# A minibinder against an Actinomycetes thioredoxin family protein

The binder covered a surface made up of a helix, the loop and strand that follow it, and part of another helix. This surface belongs to the target, a thioredoxin family protein from an Actinomycetes bacterium.

Target sequence: MSTAPGRTVRVEILARRDCPSRDLAISLVDEAIFATGVPARVEMIDVVTEEQARRRRFLGSPSVRVDGRDVDPWADGRTDYSLSTRIYRTERGLAGGPDVGWIGAALVHAAELAAAGGT

Starting binder, 69 residues: SGKSFFEDTLAKFSPEDRERILRLKRRAGPNPSEEEVDEAIREFEEEGASPEAIELLKRYRENLRRRAQ

In silico complex, binder last:
């Protein structure tokens, strides 16, 4: 037990029920958690209606969030919330899910904040 | 890039331990059962894998248990 087990990072996978990239998103999150060893809790969230998409600030399917923040570095400027299919612009080209490195970096960052936090 | 970050995370392991980890991941796929991970831990122990590699698998098992609940 080399880490404090009570500090669990929250990972959310948001997707439409019929999202063809749902399993891809699950696999990318799994790989990032495995590789980093960060204690994490994973929640699947179905986004069903355009109203839910707006309320959740959903940029399309699938989306991945770590402690409430989208893992895509380019997400902050976007406000096009909808039930659409999300296309990710990665160093390797267009993809149906976020880069695994973005997820890994977000996990490590969240764990570092928890360790440094005095609030 | 994400590949660079992923490679850096595993780079701390010896080449032999990295090969064990990658072989396991290739065999089990992206969402192995707890039983598959338990077997892998026993295999790593029998093969003399480092305590750090074994600890990585144990942390992964704990994360899988969180998903099953």
């Amino acid at each position: 037990m080399s880490t404090a087990p009570g500090r669990t990072v929250r990972v959310e996978i948001l997707a439409r029920r019929d999202c063809p990239s749902r399993d891809l998103a699950i696999s990318l999150v799994d790989e990032a958690i495995f590789a980093t060893g960060v204690p994490a809790r994973v929640e699947m969230i179905d986004v069903v209606t355009e109203e839910q998409a707006r309320r959740r600030r959903f940029l399309g399917s699938p989306s991945v969030r770590v402690d409430g923040r989208d893992v895509d570095p380019w997400a902050d400027g976007r406000t096009d919330y909808s039930l659409s299919t999300r296309i990710y612009r990665t160093e390797r080209g267009l993809a149906g899910g976020p880069d695994v490195g973005w997820i890994g970096a977000a996990l490590v960052h969240a764990a570092e904040l928890a360790a440094a936090g005095g609030t | 890039s994400g590949k660079s970050f992923f490679e850096d995370t595993l780079a701390k392991f010896s080449p032999e331990d990295r090969e064990r980890i990658l072989r396991l991941k290739r065999r089990a796929g992206p969402n192995p059962s707890e039983e598959e991970v338990d077997e892998a831990i026993r295999e790593f122990e029998e093969e003399g894998a480092s305590p750090e590699a074994i600890e990585l698998l144990k942390r992964y098992r704990e994360n899988l248990r969180r998903r099953a609940q």

Nothing was measured in the lab: all structures were computed, and each effect was judged from the predicted interface. Each mutant was made from the parent, the best design up to that point, and compared with it.

## The first helix and the target's loop

When introduced into the starting binder, Gly2→Ser/Phe6→Leu improved predicted binding. Ser2 only grazed the target's Arg92. In the binder's first helix, Phe6 had rested on the target's Glu31 and Ala35, whereas Leu6 lay against Phe34 and Ala35, plausibly a better hydrophobic match. Neither mutation was tested alone, and the pair became the parent.

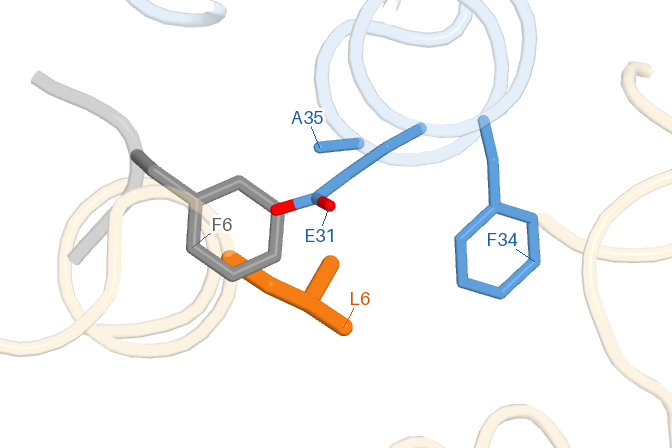
Phe6→Leu beside the target's Glu31, Phe34 and Ala35, with the old side chain gray, the new one orange and target residues blue. Dashes in these pictures mark polar contacts in a single prediction; only those that persist from model to model count as bonds in the text.

Ser2→Gln/Arg59→Glu was predicted to make the binder far less potent than the parent. Gln2 lost the light touch on the target's Arg92. In the fourth helix, position 59 shifted from the target's Gly37 to Pro39. The charge reversal may have been unfavorable on a target rich in acidic residues, but the contacts offered no clear explanation.

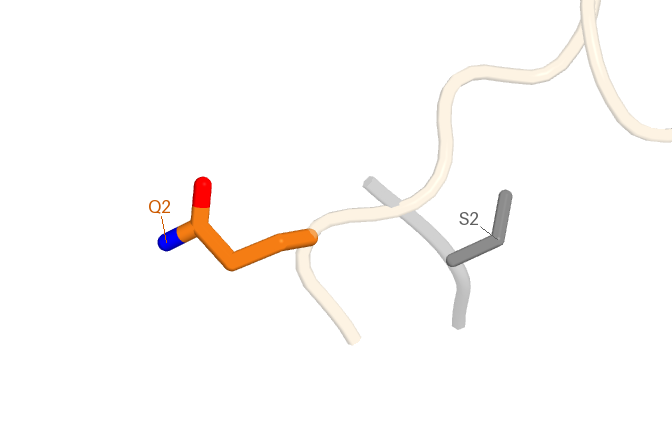
Ser2→Gln, with no target residue close enough to draw.

Carrying Phe5→Asn/Asn63→Glu, the binder was severely impaired in modelled binding and could not be placed reliably. Phe5 had packed between two target helices, against Ala35, Thr36, Val100, Gly101 and Gly104. Asn63 had hydrogen-bonded to the target's backbone at Val38 and Ala40. Asparagine offers little hydrophobic surface and glutamate cannot donate a side-chain hydrogen bond, so either could have been responsible.

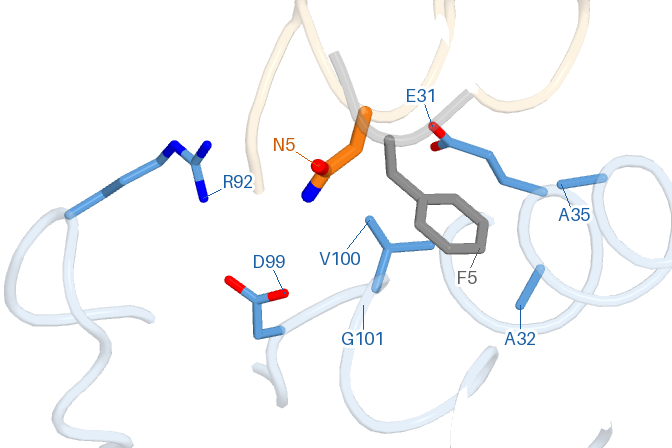
Phe5→Asn near the target's Ala32, Ala35, Val100 and Gly101.

## The binder's C-terminal end

In the prediction, the Arg67→Trp variant bound more strongly than the parent. Arg67, near the end of the fourth helix, had touched the target's Val42 and formed a salt bridge with Asp30. Tryptophan gave up the bridge but packed against both residues and reached Ile26 and Val29. Covering this hydrophobic patch apparently outweighed the lost charge pair. The binder's Asn31 also gained a backbone hydrogen bond to the target's Asp30, and this mutant became the parent.

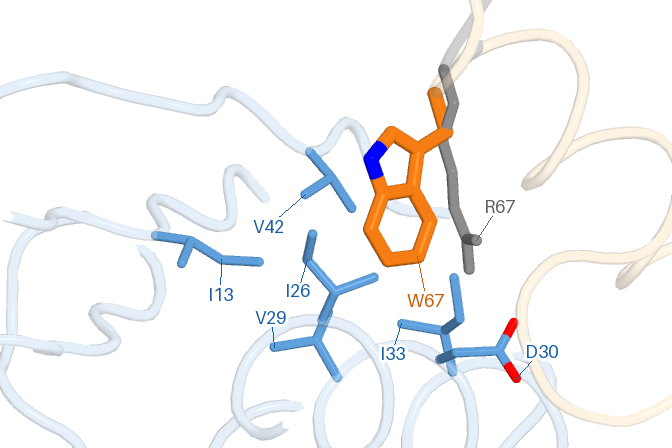
Arg67→Trp among the target's Ile26, Val29, Asp30 and Val42.

## The surface around the target's Ala35

Introducing Phe5→Leu/Thr9→Val greatly impaired predicted binding. Leu5 gained the target's Ala32 and a backbone hydrogen bond to Glu31 but no longer reached Gly104. Val9 sat on the target's Ala35, as threonine had, while the binder's Leu6 slipped off it. The first helix seemed to sit less well.

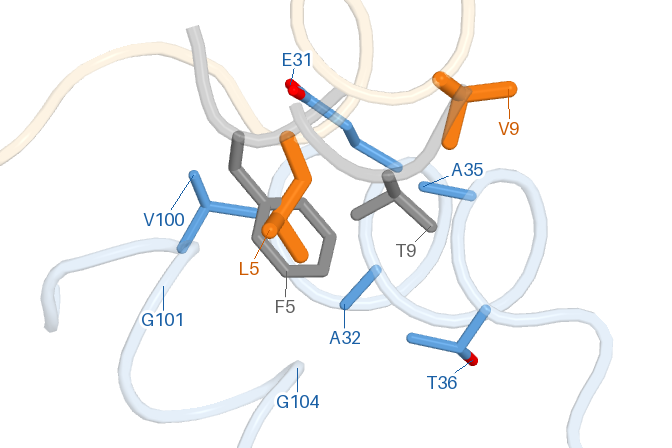
Phe5→Leu/Thr9→Val near the target's Ala32, Ala35, Val100 and Gly104.

Thr9→Val alone was expected to render the binder less potent. Both side chains packed on the target's Ala35, so the contacts did not explain the loss. Valine has roughly threonine's shape but lacks its hydroxyl, which may have mattered.

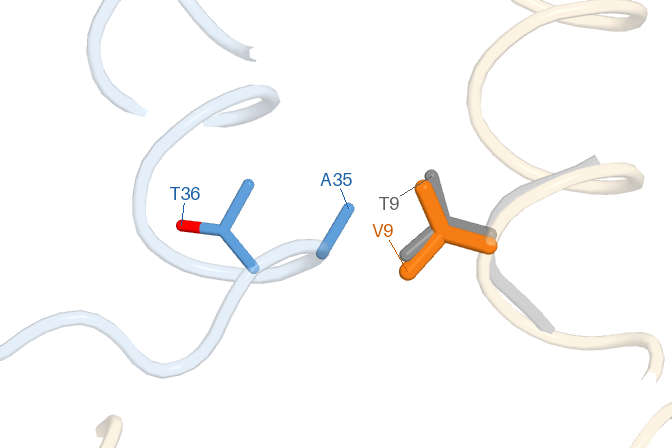
Thr9→Val beside the target's Ala35 and Thr36.

With Phe5→Leu/Leu24→Ala/Lys58→Arg, the binder was much weaker in computed binding. Leu5 touched the target's Ala32, Ala35 and Val100 but left Gly101 and Gly104. Positions 24 and 58 made no lasting target contact before or after, so any contribution was probably indirect, perhaps through the binder's own packing.

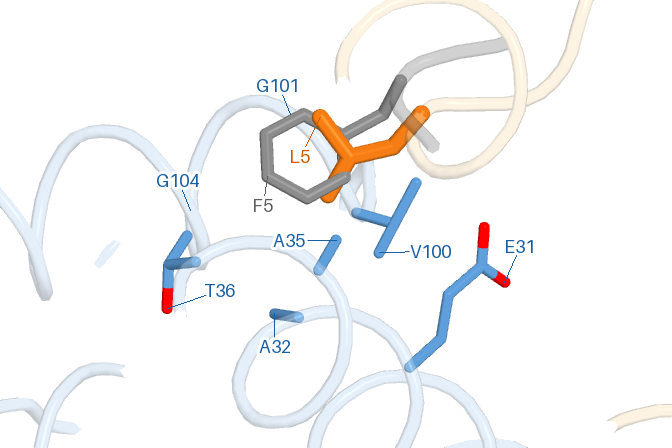
Phe5→Leu facing the target's Ala32, Ala35, Val100 and Gly101.

The Phe5→Leu single mutant seemed, in the model, to bind less strongly than the parent. Leucine again traded the target's Gly101 and Gly104 for Ala32. Glycines leave a helix backbone exposed, and a flat ring probably covered it better than a shorter, branched chain. The loss was smaller than in either Leu5 combination, suggesting that the accompanying mutations had added to it.

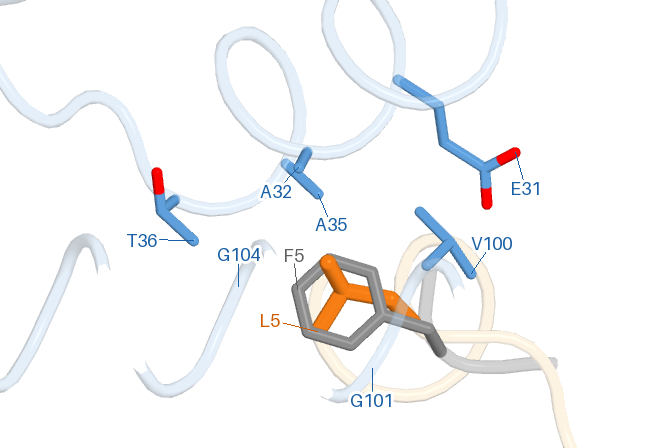
Phe5→Leu on its own, near the target's Ala35, Gly101 and Gly104.

Asp38→Glu/Leu56→Gln had essentially no effect on predicted binding, and the parent was kept. The binder's position 38, in the third helix, stayed clear of the target. Gln56 preserved leucine's packing on the target's Phe34 and added hydrogen bonds to the backbone of Phe34 and Ala35. These may merely have repaid the cost of burying a polar group.

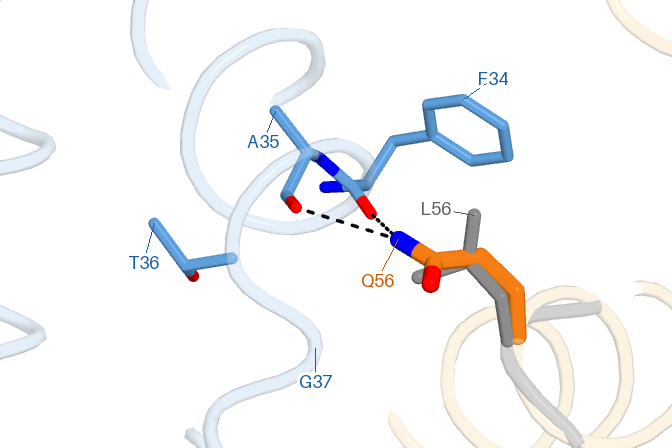
Leu56→Gln beside the target's Phe34 and Ala35.

Ser1→Tyr/Phe5→Tyr/Asn63→Met was predicted to leave the binder far less potent, with no dependable binding position. Ser1 had made no steady contact. Tyr5 added a hydroxyl at a largely nonpolar site, and Met63 could not reproduce asparagine's side-chain hydrogen bonds to the target's backbone. Their effects were not separated.

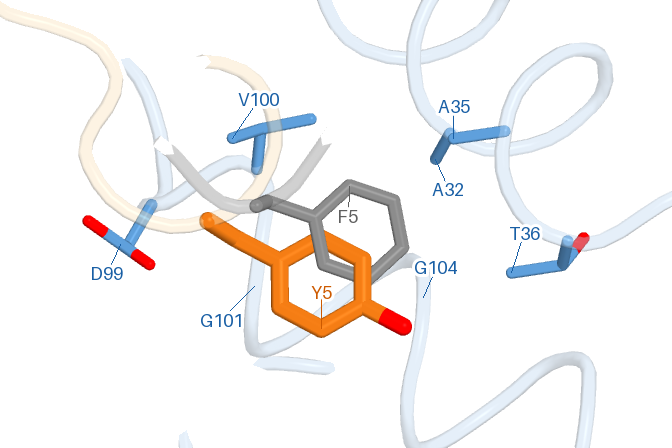
Phe5→Tyr near the target's Ala35, Thr36, Val100 and Gly104.

Carrying Phe5→Tyr/Trp67→Arg, the binder was impaired in modelled binding. Tyr5 hydrogen-bonded to the backbone of the target's Gly104 and gained Thr36, but left Ala35 and Val100. Arg67 regained its salt bridge while giving up the target's Ile26 and Val29, a reversion that might alone explain the decline. Since Tyr5 still docked here, Met63 became a likelier culprit in the previous mutant.

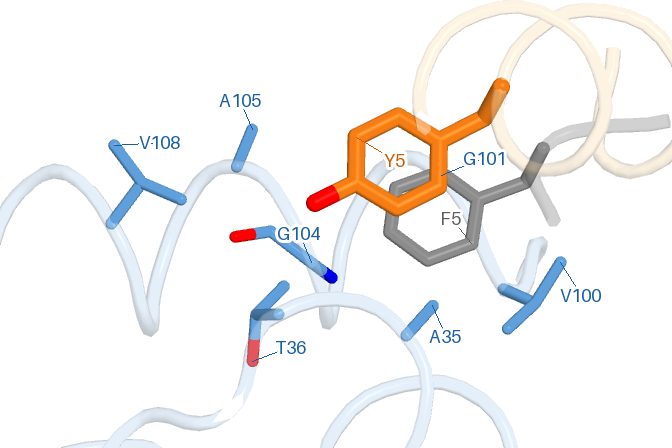
Phe5→Tyr beside the target's Thr36, Gly101 and Gly104.

## Around the target's Asp30 and Phe34

The Ile21→Met/Arg66→Val/Trp67→Tyr variant appeared in the prediction to bind far less strongly. Met21, in the second helix, stayed on the target's Phe34. Position 66 moved from the target's Thr8 and Pro39 to Arg41, and Tyr67 retained only Val42. The smaller ring's poorer coverage was a plausible cause, though not an isolated one.

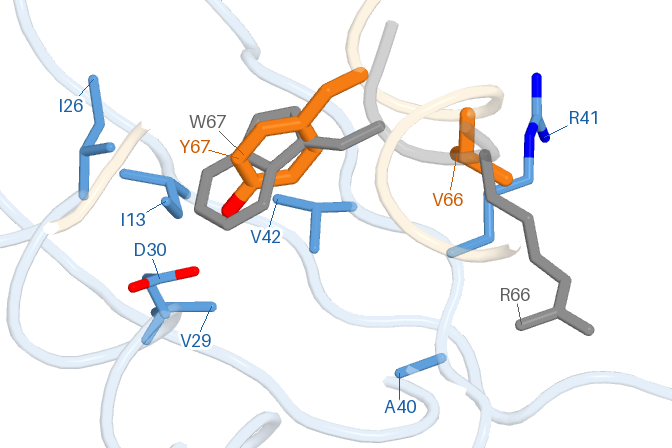
Arg66→Val/Trp67→Tyr near the target's Ile26, Val29, Arg41 and Val42.

When introduced together, Tyr60→Phe/Trp67→Arg sharply impaired predicted binding and left the binder's placement uncertain. Tyr60 had packed on the target's Asp30 and Phe34 and hydrogen-bonded to Asp30. Earlier designs had docked with Arg67, so suspicion fell on the missing hydroxyl, perhaps compounded by losing tryptophan.

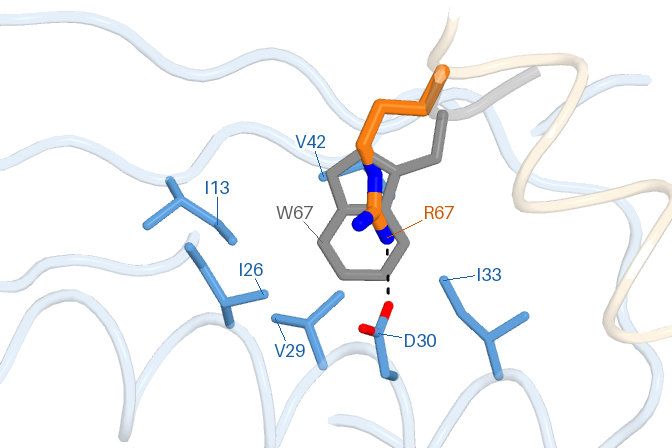
Trp67→Arg near the target's Ile26, Val29, Asp30 and Val42.

Asn31→Arg/Arg59→Leu/Arg66→Ser was expected to make the binder much less potent. In the binder's loop, Arg31 packed on the target's Asp30 but lost the backbone hydrogen bond. Leu59 no longer touched the target. Ser66 exchanged the target's Thr8 and Pro39 for Arg41 and a hydrogen bond to the Ala40 backbone. The shorter side chains may have held the target's loop less well.

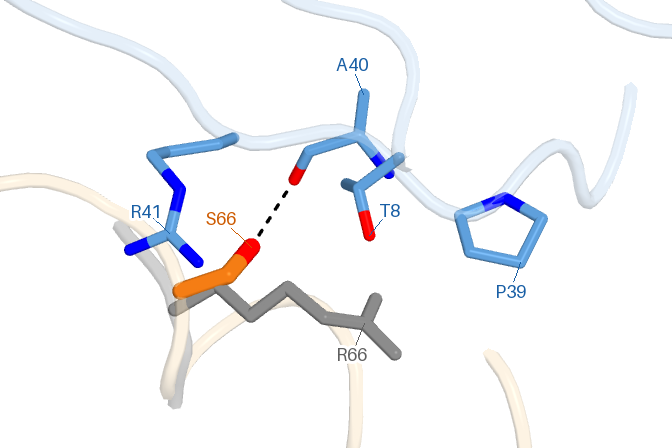
Arg66→Ser near the target's Thr8, Pro39, Ala40 and Arg41.

With Leu57→Arg, the binder was drastically weakened in computed binding and had no reliable docked position. Leu57, in the fourth helix, had packed on the target's Phe34. A long, charged side chain probably disrupted the hydrophobic cluster around that ring.

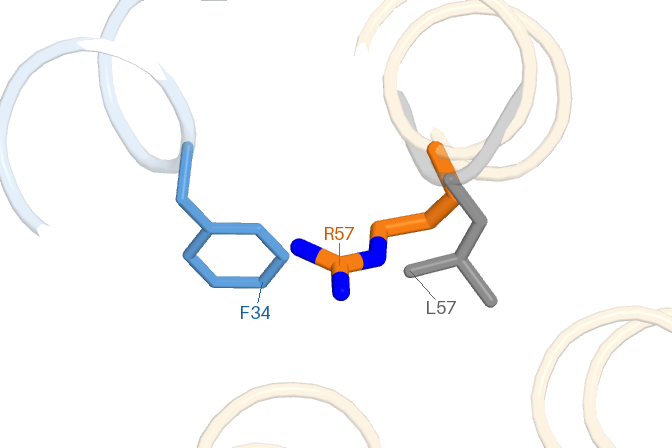
Leu57→Arg beside the target's Phe34, with the mutant overlaid on the parent's pose.

The Ile21→Val/Lys25→Arg/Asn31→Lys variant was predicted to bind more strongly than the parent. Val21 and Arg25 both remained on the target's Phe34. Lys25 had formed a salt bridge with the target's Asp30, and arginine's broader charged group also reached Glu31. The binder's Lys31 kept the backbone hydrogen bond to Asp30 and added packing on the target's Ile26. Any of these could have helped, and all were kept.

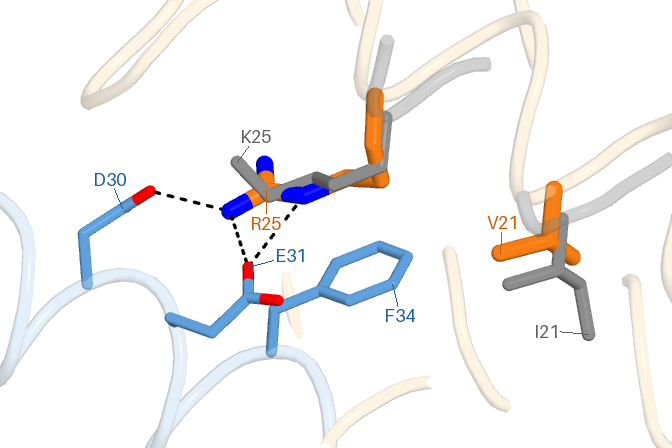
Ile21→Val/Lys25→Arg beside the target's Asp30, Glu31 and Phe34.

## The resulting interface

The best design overall carried Gly2→Ser/Phe6→Leu/Ile21→Val/Lys25→Arg/Asn31→Lys/Arg67→Trp. Its interface was confidently modelled, and its predicted binding was far better than that of the starting binder.

Final sequence: SSKSFLEDTLAKFSPEDRERVLRLRRRAGPKPSEEEVDEAIREFEEEGASPEAIELLKRYRENLRRWAQ

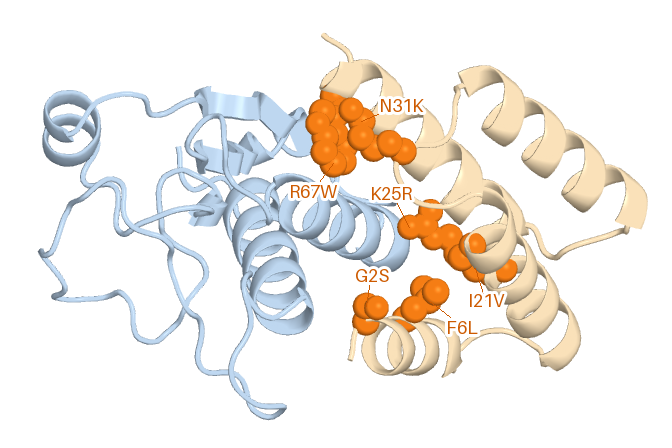
The final complex, with the target pale blue, the binder pale orange and side chains that differ from the start shown as orange spheres.

The predictions favored large aromatics at both ends of the binder: Phe5 over the target's Ala35, Val100, Gly101 and Gly104, and Trp67 over its Ile26, Val29, Ile33 and Val42. Between them, the target's Phe34 suited a nonpolar surround of the binder's Leu6, Val21 and Leu57, with leucine or glutamine at 56. Thr9 was preferred to valine.

On evidence from combined mutations, the target's acidic Asp30 and Glu31 favored the binder's Arg25, with Tyr60 and Lys31 supplying hydrogen bonds to Asp30. The target's loop and adjoining strand favored the binder's Asn63 against the backbone, flanked by Arg59 and Arg66.

The predictions argued most directly against leucine at binder position 5, valine at 9, a charged arginine at 57 and a return to arginine at 67. Less certainly, they also disfavored removing Tyr60's hydroxyl, replacing Asn63 or shortening Arg59 and Arg66.